# Editing a nanobody against a Sphingomonas DUF3168 protein

The surface covered by this nanobody is a stretch of β-strands and neighbouring loops on a DUF3168 domain-containing protein from Sphingomonas. It mixes hydrophobic side chains with polar ones, several of them acidic.

Target sequence: MTDLTGAVQRALFAALSPVGGLPPVYSEVPIGANDLPEYPFTLLGDDQVTEVGGKDASIEEHTVAIHVIYQSTTKLTVRAAQDLVKGALHLQPITAAGAKLSNPTFQSGNLVLMDDGATYVGTQNFKLFAQPAG

Starting nanobody: QVKLQESGGGLVQPGESLTLSCAVSVRSFRSLDLGWYRQAPGKQREMVASISFIRIPKYLDSVKGRFTVSRDNTKNTVKLQMNSLKPEDTAIYYCNAVSTQFGGREEYWGQGTQVTVSS

The two are predicted to dock like this:
Amino acid sequence: MTDLTGAVQRALFAALSPVGGLPPVYSEVPIGANDLPEYPFTLLGDDQVTEVGGKDASIEEHTVAIHVIYQSTTKLTVRAAQDLVKGALHLQPITAAGAKLSNPTFQSGNLVLMDDGATYVGTQNFKLFAQPAG
Amino acid sequence: QVKLQESGGGLVQPGESLTLSCAVSVRSFRSLDLGWYRQAPGKQREMVASISFIRIPKYLDSVKGRFTVSRDNTKNTVKLQMNSLKPEDTAIYYCNAVSTQFGGREEYWGQGTQVTVSS
């Protein structure tokens, strides 16, 4: 079985990494020397997978969370980063070797100020379909 | 199905230390907010420590400086290091996990592990 989750992750990383104005993209929270996150960052979040496509097709539906995390006093900065993520992904082709990927579609998003009163977490969910290339 | 299994509780004397561990059986551990709660007989359950999916810890004021929460996203575990234990820390300690991604909030609890601090 082809690793479609890995292909989706590589495609999302490739689509987001070159986006100007977006914080650096990671698959794990970047930790600094004092054991605290290195703000700001973009995080490739959870990937929820459902097999679809009926009896004769091997197609996976992926719902993927993309987070932008800042320590900032302004919501406007975080919303601008979320606009950049949506612009880079919504209805845009993304590619990875070994997979056929649909263009992602934006599903939902939110912006939360955490209980520390200082950390903003923007979360956006995108849906795409993946199947093996070949 | 999400399963949480606590371990590491026991009987200790004041000033001693214990490490609680919680193994979490789930597909998406690193997206969870994790925490430890405790409940003494006749009292309400209270949050002791939590650690967010982005690794930000939070503590009950009375345990700050004595307790340390940590998570290991490779082993799917959350731990509570409890130092300088006091009789008032005696309680059943529960592991807690919360998922808020993808538009819903789901909360899961372990069965609890007893911590007893006696003189």

All structures were modelled, so the binding outcomes drawn from them are predictions rather than measurements. Residues are numbered sequentially along each chain, not by an antibody scheme.

In the starting binder, CDR1 placed S28 and S31 against target D46, while R30 paired with target E28. In CDR2, F53, I54 and I56 covered a largely hydrophobic patch, and K58 paired with target D115. CDR3 laid Q101 and F102 on the strands.

## I54W and Q101F

Following I54W and Q101F, predicted binding was greatly reduced. Binder I54 had nestled against target V29, I69 and M114, and Q101 had hydrogen-bonded to target H67. The variant could not be placed reliably. Crowding by tryptophan and loss of the polar glutamine were both plausible causes.

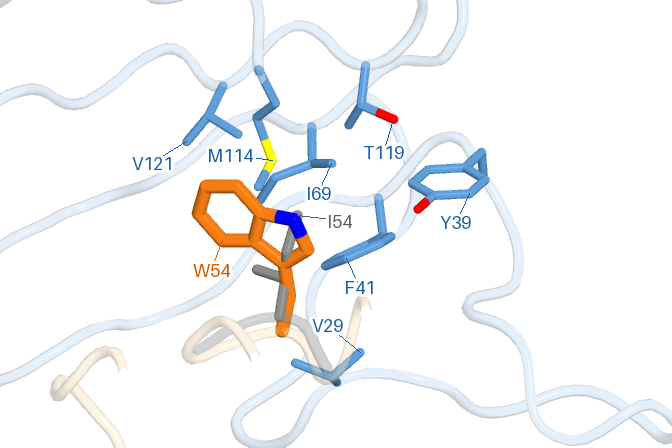
I54W overlaid on the earlier pose near target V29, I69 and M114, with the old side chain gray, the new one orange and target residues blue. In every panel, a dashed line is a polar contact in that particular model; only those that persist from model to model count as bonds in the text.

## S31K and Q101R

Combining S31K with Q101R was predicted to be very harmful to binding. Binder S31 had rested on target D46, and Q101 on target H67. No dependable pose emerged. Although positive charges might complement an acidic surface, these long side chains may have lacked room.

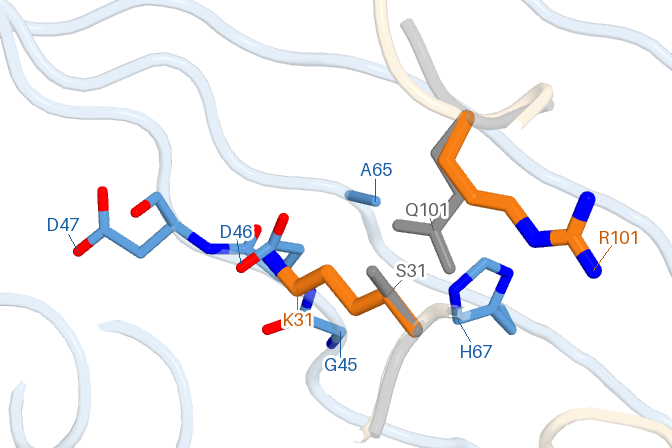
S31K and Q101R overlaid on the earlier pose near target D46 and H67.

## I56V and P57K

The I56V and P57K variant's predicted engagement with the target intensified. Binder P57 had made no lasting contact, whereas K57 formed a salt bridge with target D35. The shorter V56 kept target M114 but lost T119, and binder Q101 stopped packing against target H67. The new charge pair offered a plausible explanation, though neither edit was tested alone. This variant became the current lead.

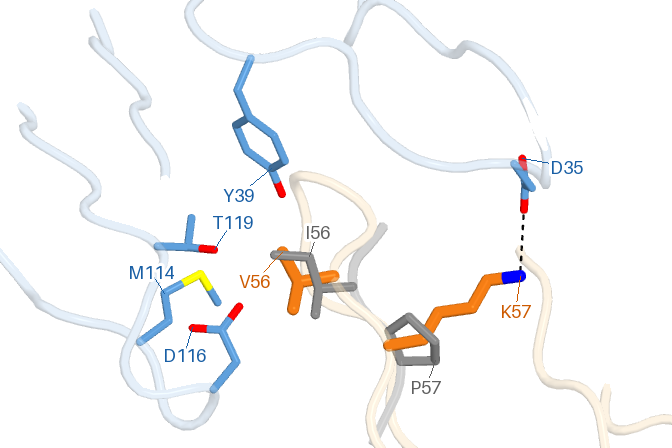
I56V and P57K beside target D35, M114 and T119.

## F102R

Following F102R, modelled binding fell sharply. Binder F102 had lain across target D46, Q48, T63, V64, A65 and N125, and the variant had no convincing pose. A flexible, charged arginine probably could not replace a flat ring on these strands.

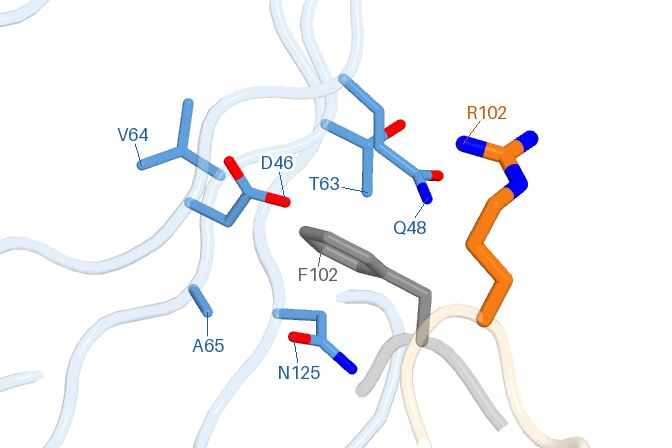
F102R overlaid on the earlier pose near target Q48, T63 and A65.

## S28T and I54M

For predicted binding, S28T with I54M was severely harmful. Binder S28 had hydrogen-bonded to target D46, and I54 had occupied the hydrophobic patch. Both replacements preserved chemical character but altered shape, which may have mattered. Without a reliable pose, the cause remained unresolved.

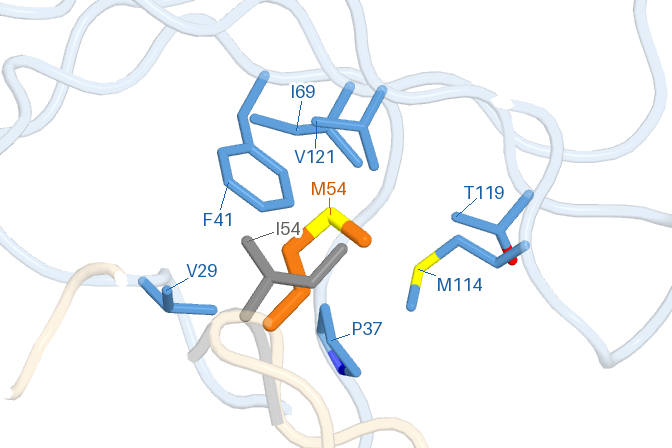
I54M among target V29, I69 and M114.

## S31T

The S31T variant's computed engagement faded. Serine and threonine both rested against target D46, so the contacts did not explain the decline. The extra methyl group may have fitted poorly.

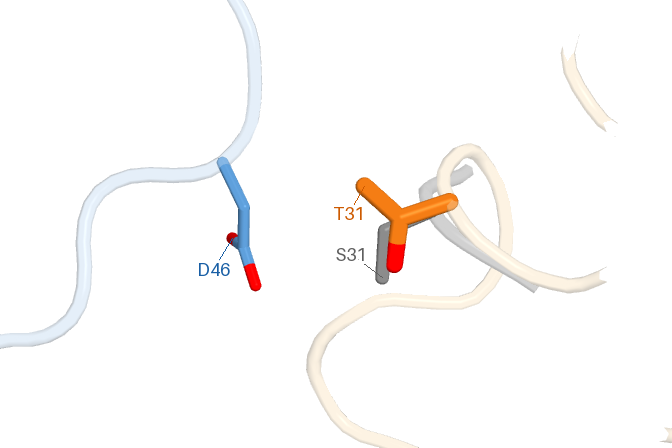
S31T beside target D46.

## R30K and R55Y

Following R30K and R55Y, predicted binding was enhanced. In the current lead, binder R30 had hydrogen-bonded to the backbone of target S27 and G45. K30 kept the S27 bond and formed a salt bridge with target E28. Binder R55 had touched target I31, while Y55 also covered target V29, a hydrophobic neighbour suited to a ring. Binder I54 shifted from target V29 and M114 toward V121, and binder V56 regained target T119. Both edits were carried forward.

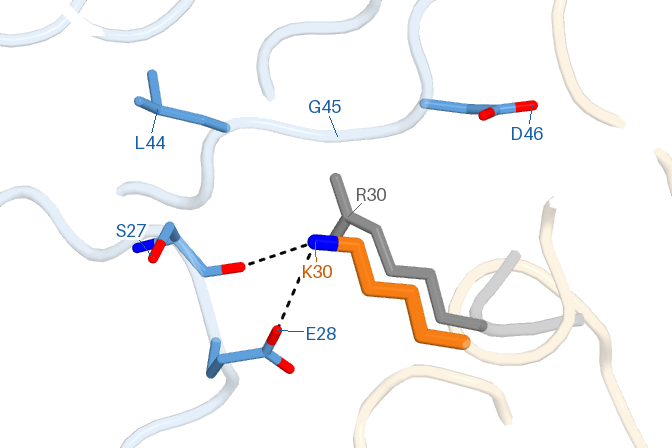
R30K near target S27, E28 and G45.

## I54P and F102Y

Pairing I54P with F102Y was very harmful to modelled binding. Binder P54 still met target I69 and V121, while Y102 traded the broad phenylalanine footprint for packing and hydrogen bonding at target Q48. New contacts elsewhere, including a hydrogen bond from binder Y55 to target D35, did not compensate. Either proline's rigid backbone or the narrower footprint could have been responsible.

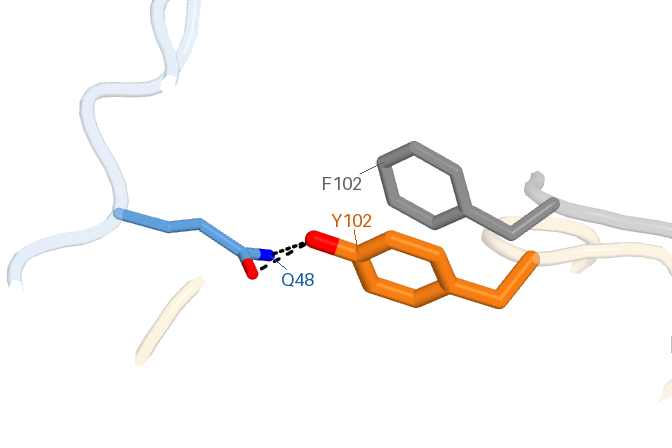
F102Y beside target Q48, with the old binder overlaid on the new pose.

## K30R

The K30R variant's predicted engagement remained about steady. Arginine kept the hydrogen bond to the backbone of target S27 and exchanged the E28 salt bridge for a bond to the backbone of target L44. Because this reversal cost little, R55Y probably accounted for the earlier gain. The current lead retained K30.

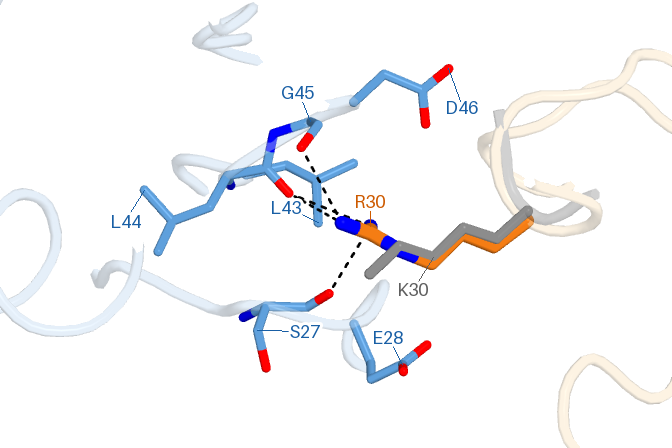
K30R near target S27, E28 and L44.

## S99R

Following S99R, computed binding improved. Binder S99, in CDR3, had no persistent target contact, and arginine only grazed target D46. Meanwhile, binder K30 swapped target E28 for the L44 backbone. These contacts explained little, although longer-range attraction to the acidic surface may have helped. The variant became the current lead.

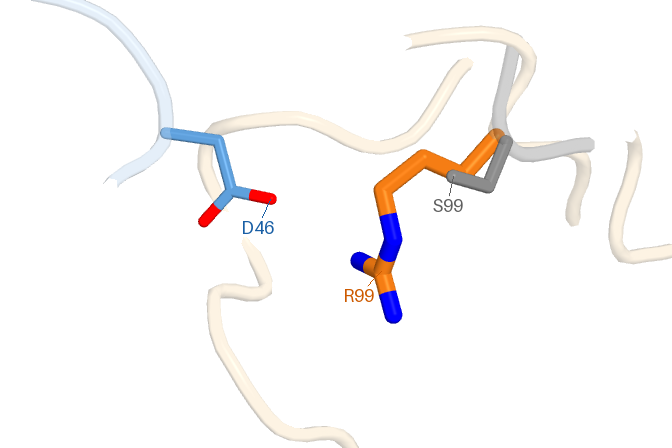
S99R near target D46.

## S31G

For predicted binding, S31G was harmful. Glycine replaced serine's packing against target D46 with a backbone hydrogen bond. Binder Q101 gained contact with that aspartate, but binder R27 lost the salt bridge it made there in the current lead. Together with S31T, this suggested that serine was a good size for the site.

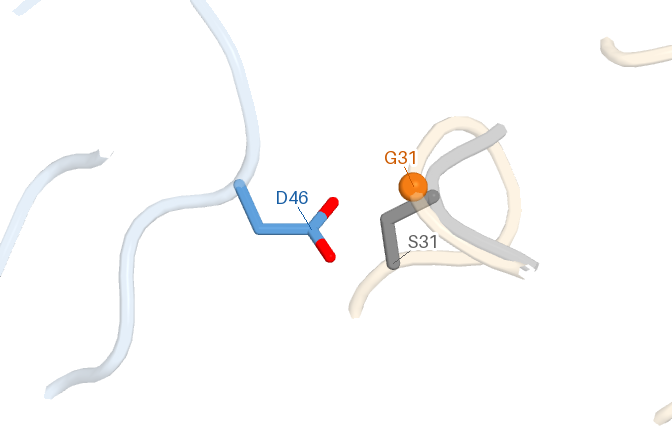
S31G beside target D46.

## R27G and I54R

The R27G and I54R variant's expected engagement faded drastically. No trustworthy pose was found. R27G removed the side chain paired with target D46, and I54R introduced charge where isoleucine had met the hydrophobic target residues I69 and V121. Either could have been costly.

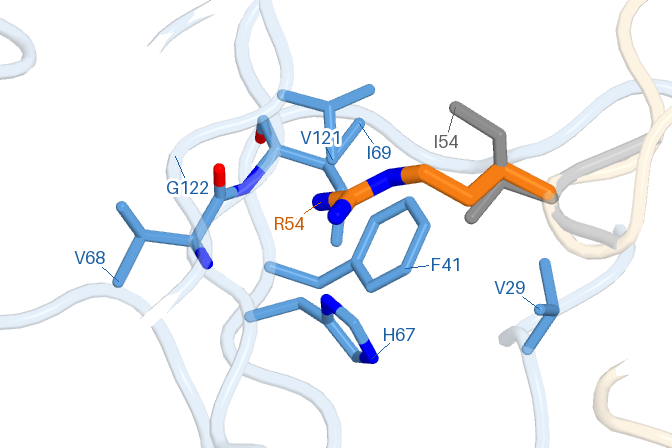
I54R overlaid on the earlier pose near target I69 and V121.

## F53Y and Y55V

Following F53Y and Y55V, predicted binding was essentially unaltered. Binder Y53 preserved the ring's packing against target L43 and H67 and added a hydrogen bond to the histidine. V55 still covered target V29 and I31, suggesting that nonpolar contact there mattered more than aromaticity. Neither edit was kept.

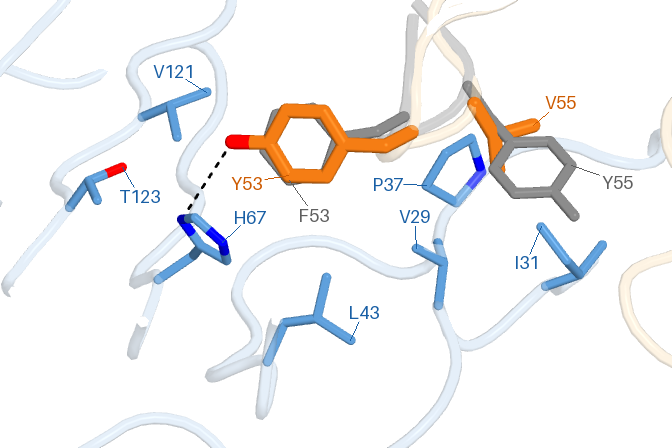
F53Y and Y55V near target V29, I31, L43 and H67.

## Y55D and R99K

For modelled binding, Y55D with R99K was highly damaging. Binder D55 kept target I31 but lost V29. K99 formed a salt bridge with target D46, which arginine had only brushed, while binder R27 lost its own bridge there and K30 released target L44. Aspartate seemed ill suited to a hydrophobic site on an acidic target, but its effect was not isolated.

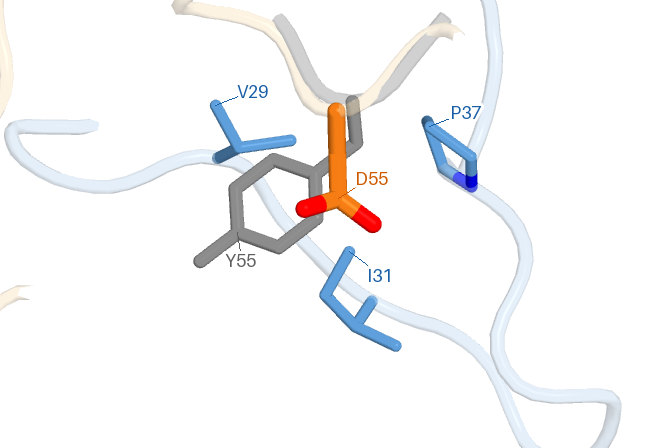
Y55D near target V29, I31 and P37.

## S31T and I54G

The S31T and I54G variant's predicted engagement weakened greatly. Binder T31 stayed against target D46, but G54 gave up target I69 and V121 and merely skimmed V29, P37 and Y39. S31T alone had cost less in an earlier lead, so removing isoleucine's bulk probably added to the damage.

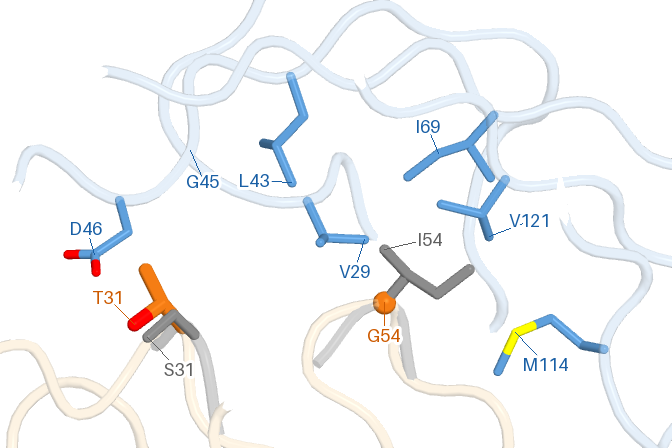
S31T and I54G near target D46, I69 and V121.

## R27N and K30W

Following R27N and K30W, computed binding dropped steeply. Binder N27 lost the salt bridge to target D46 and found no stable partner. W30 leaned on target G45 and D46 instead of hydrogen-bonding to the backbone of target S27 and L44. Added bulk apparently could not replace these polar interactions.

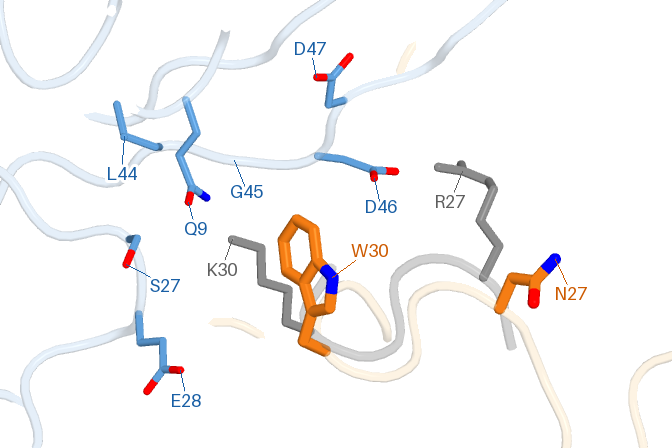
R27N and K30W near target S27, L44, G45 and D46.

## F102Y

For predicted binding, F102Y alone was largely inconsequential. The ring kept target T63 and N125, leaving D46, Q48, V64 and A65 for Q107 and S108. This tolerance pointed to I54P as the likelier cause of the earlier paired loss, although the background and tyrosine's placement differed. The current lead retained F102.

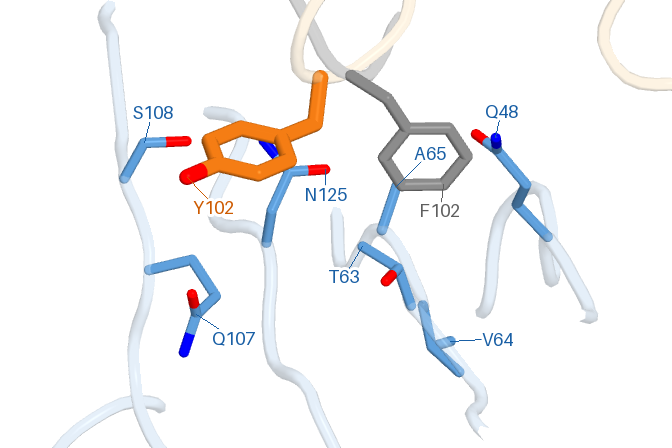
F102Y near target T63, Q107, S108 and N125.

## The design with R30K, R55Y, I56V, P57K and S99R

The best design carried these edits and was predicted, with a confidently modelled interface, to bind far better than the starting nanobody.

Final sequence: QVKLQESGGGLVQPGESLTLSCAVSVRSFKSLDLGWYRQAPGKQREMVASISFIYVKKYLDSVKGRFTVSRDNTKNTVKLQMNSLKPEDTAIYYCNAVRTQFGGREEYWGQGTQVTVSS

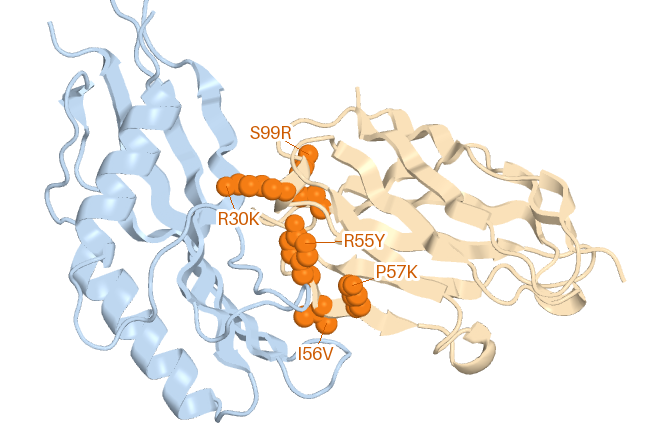
The final complex, with the target pale blue, the binder pale orange and side chains that differ from the start as orange spheres.

## What this target wants from a binder

The predictions favored nonpolar packing bordered by positive charge. In CDR2, this meant an aromatic ring at binder position 53 against target L43 and H67, isoleucine at 54 against target I69 and V121, tyrosine or perhaps valine at 55 against target V29 and I31, and valine at 56 near target M114. In CDR3, position 102 suited phenylalanine or tyrosine.

Around these, the favored design paired binder R27, K57 and K58 with target D46, D35 and D115, respectively. It placed arginine at 99 and serines at 28 and 31 near target D46, and accepted lysine or arginine at 30.

The predictions argued against arginine at 102 and against enlarging or removing the side chain at 31. Every variant that replaced I54, R27 or Q101, or put an acid at 55, also fared far worse, although each carried another edit that may have shared the blame.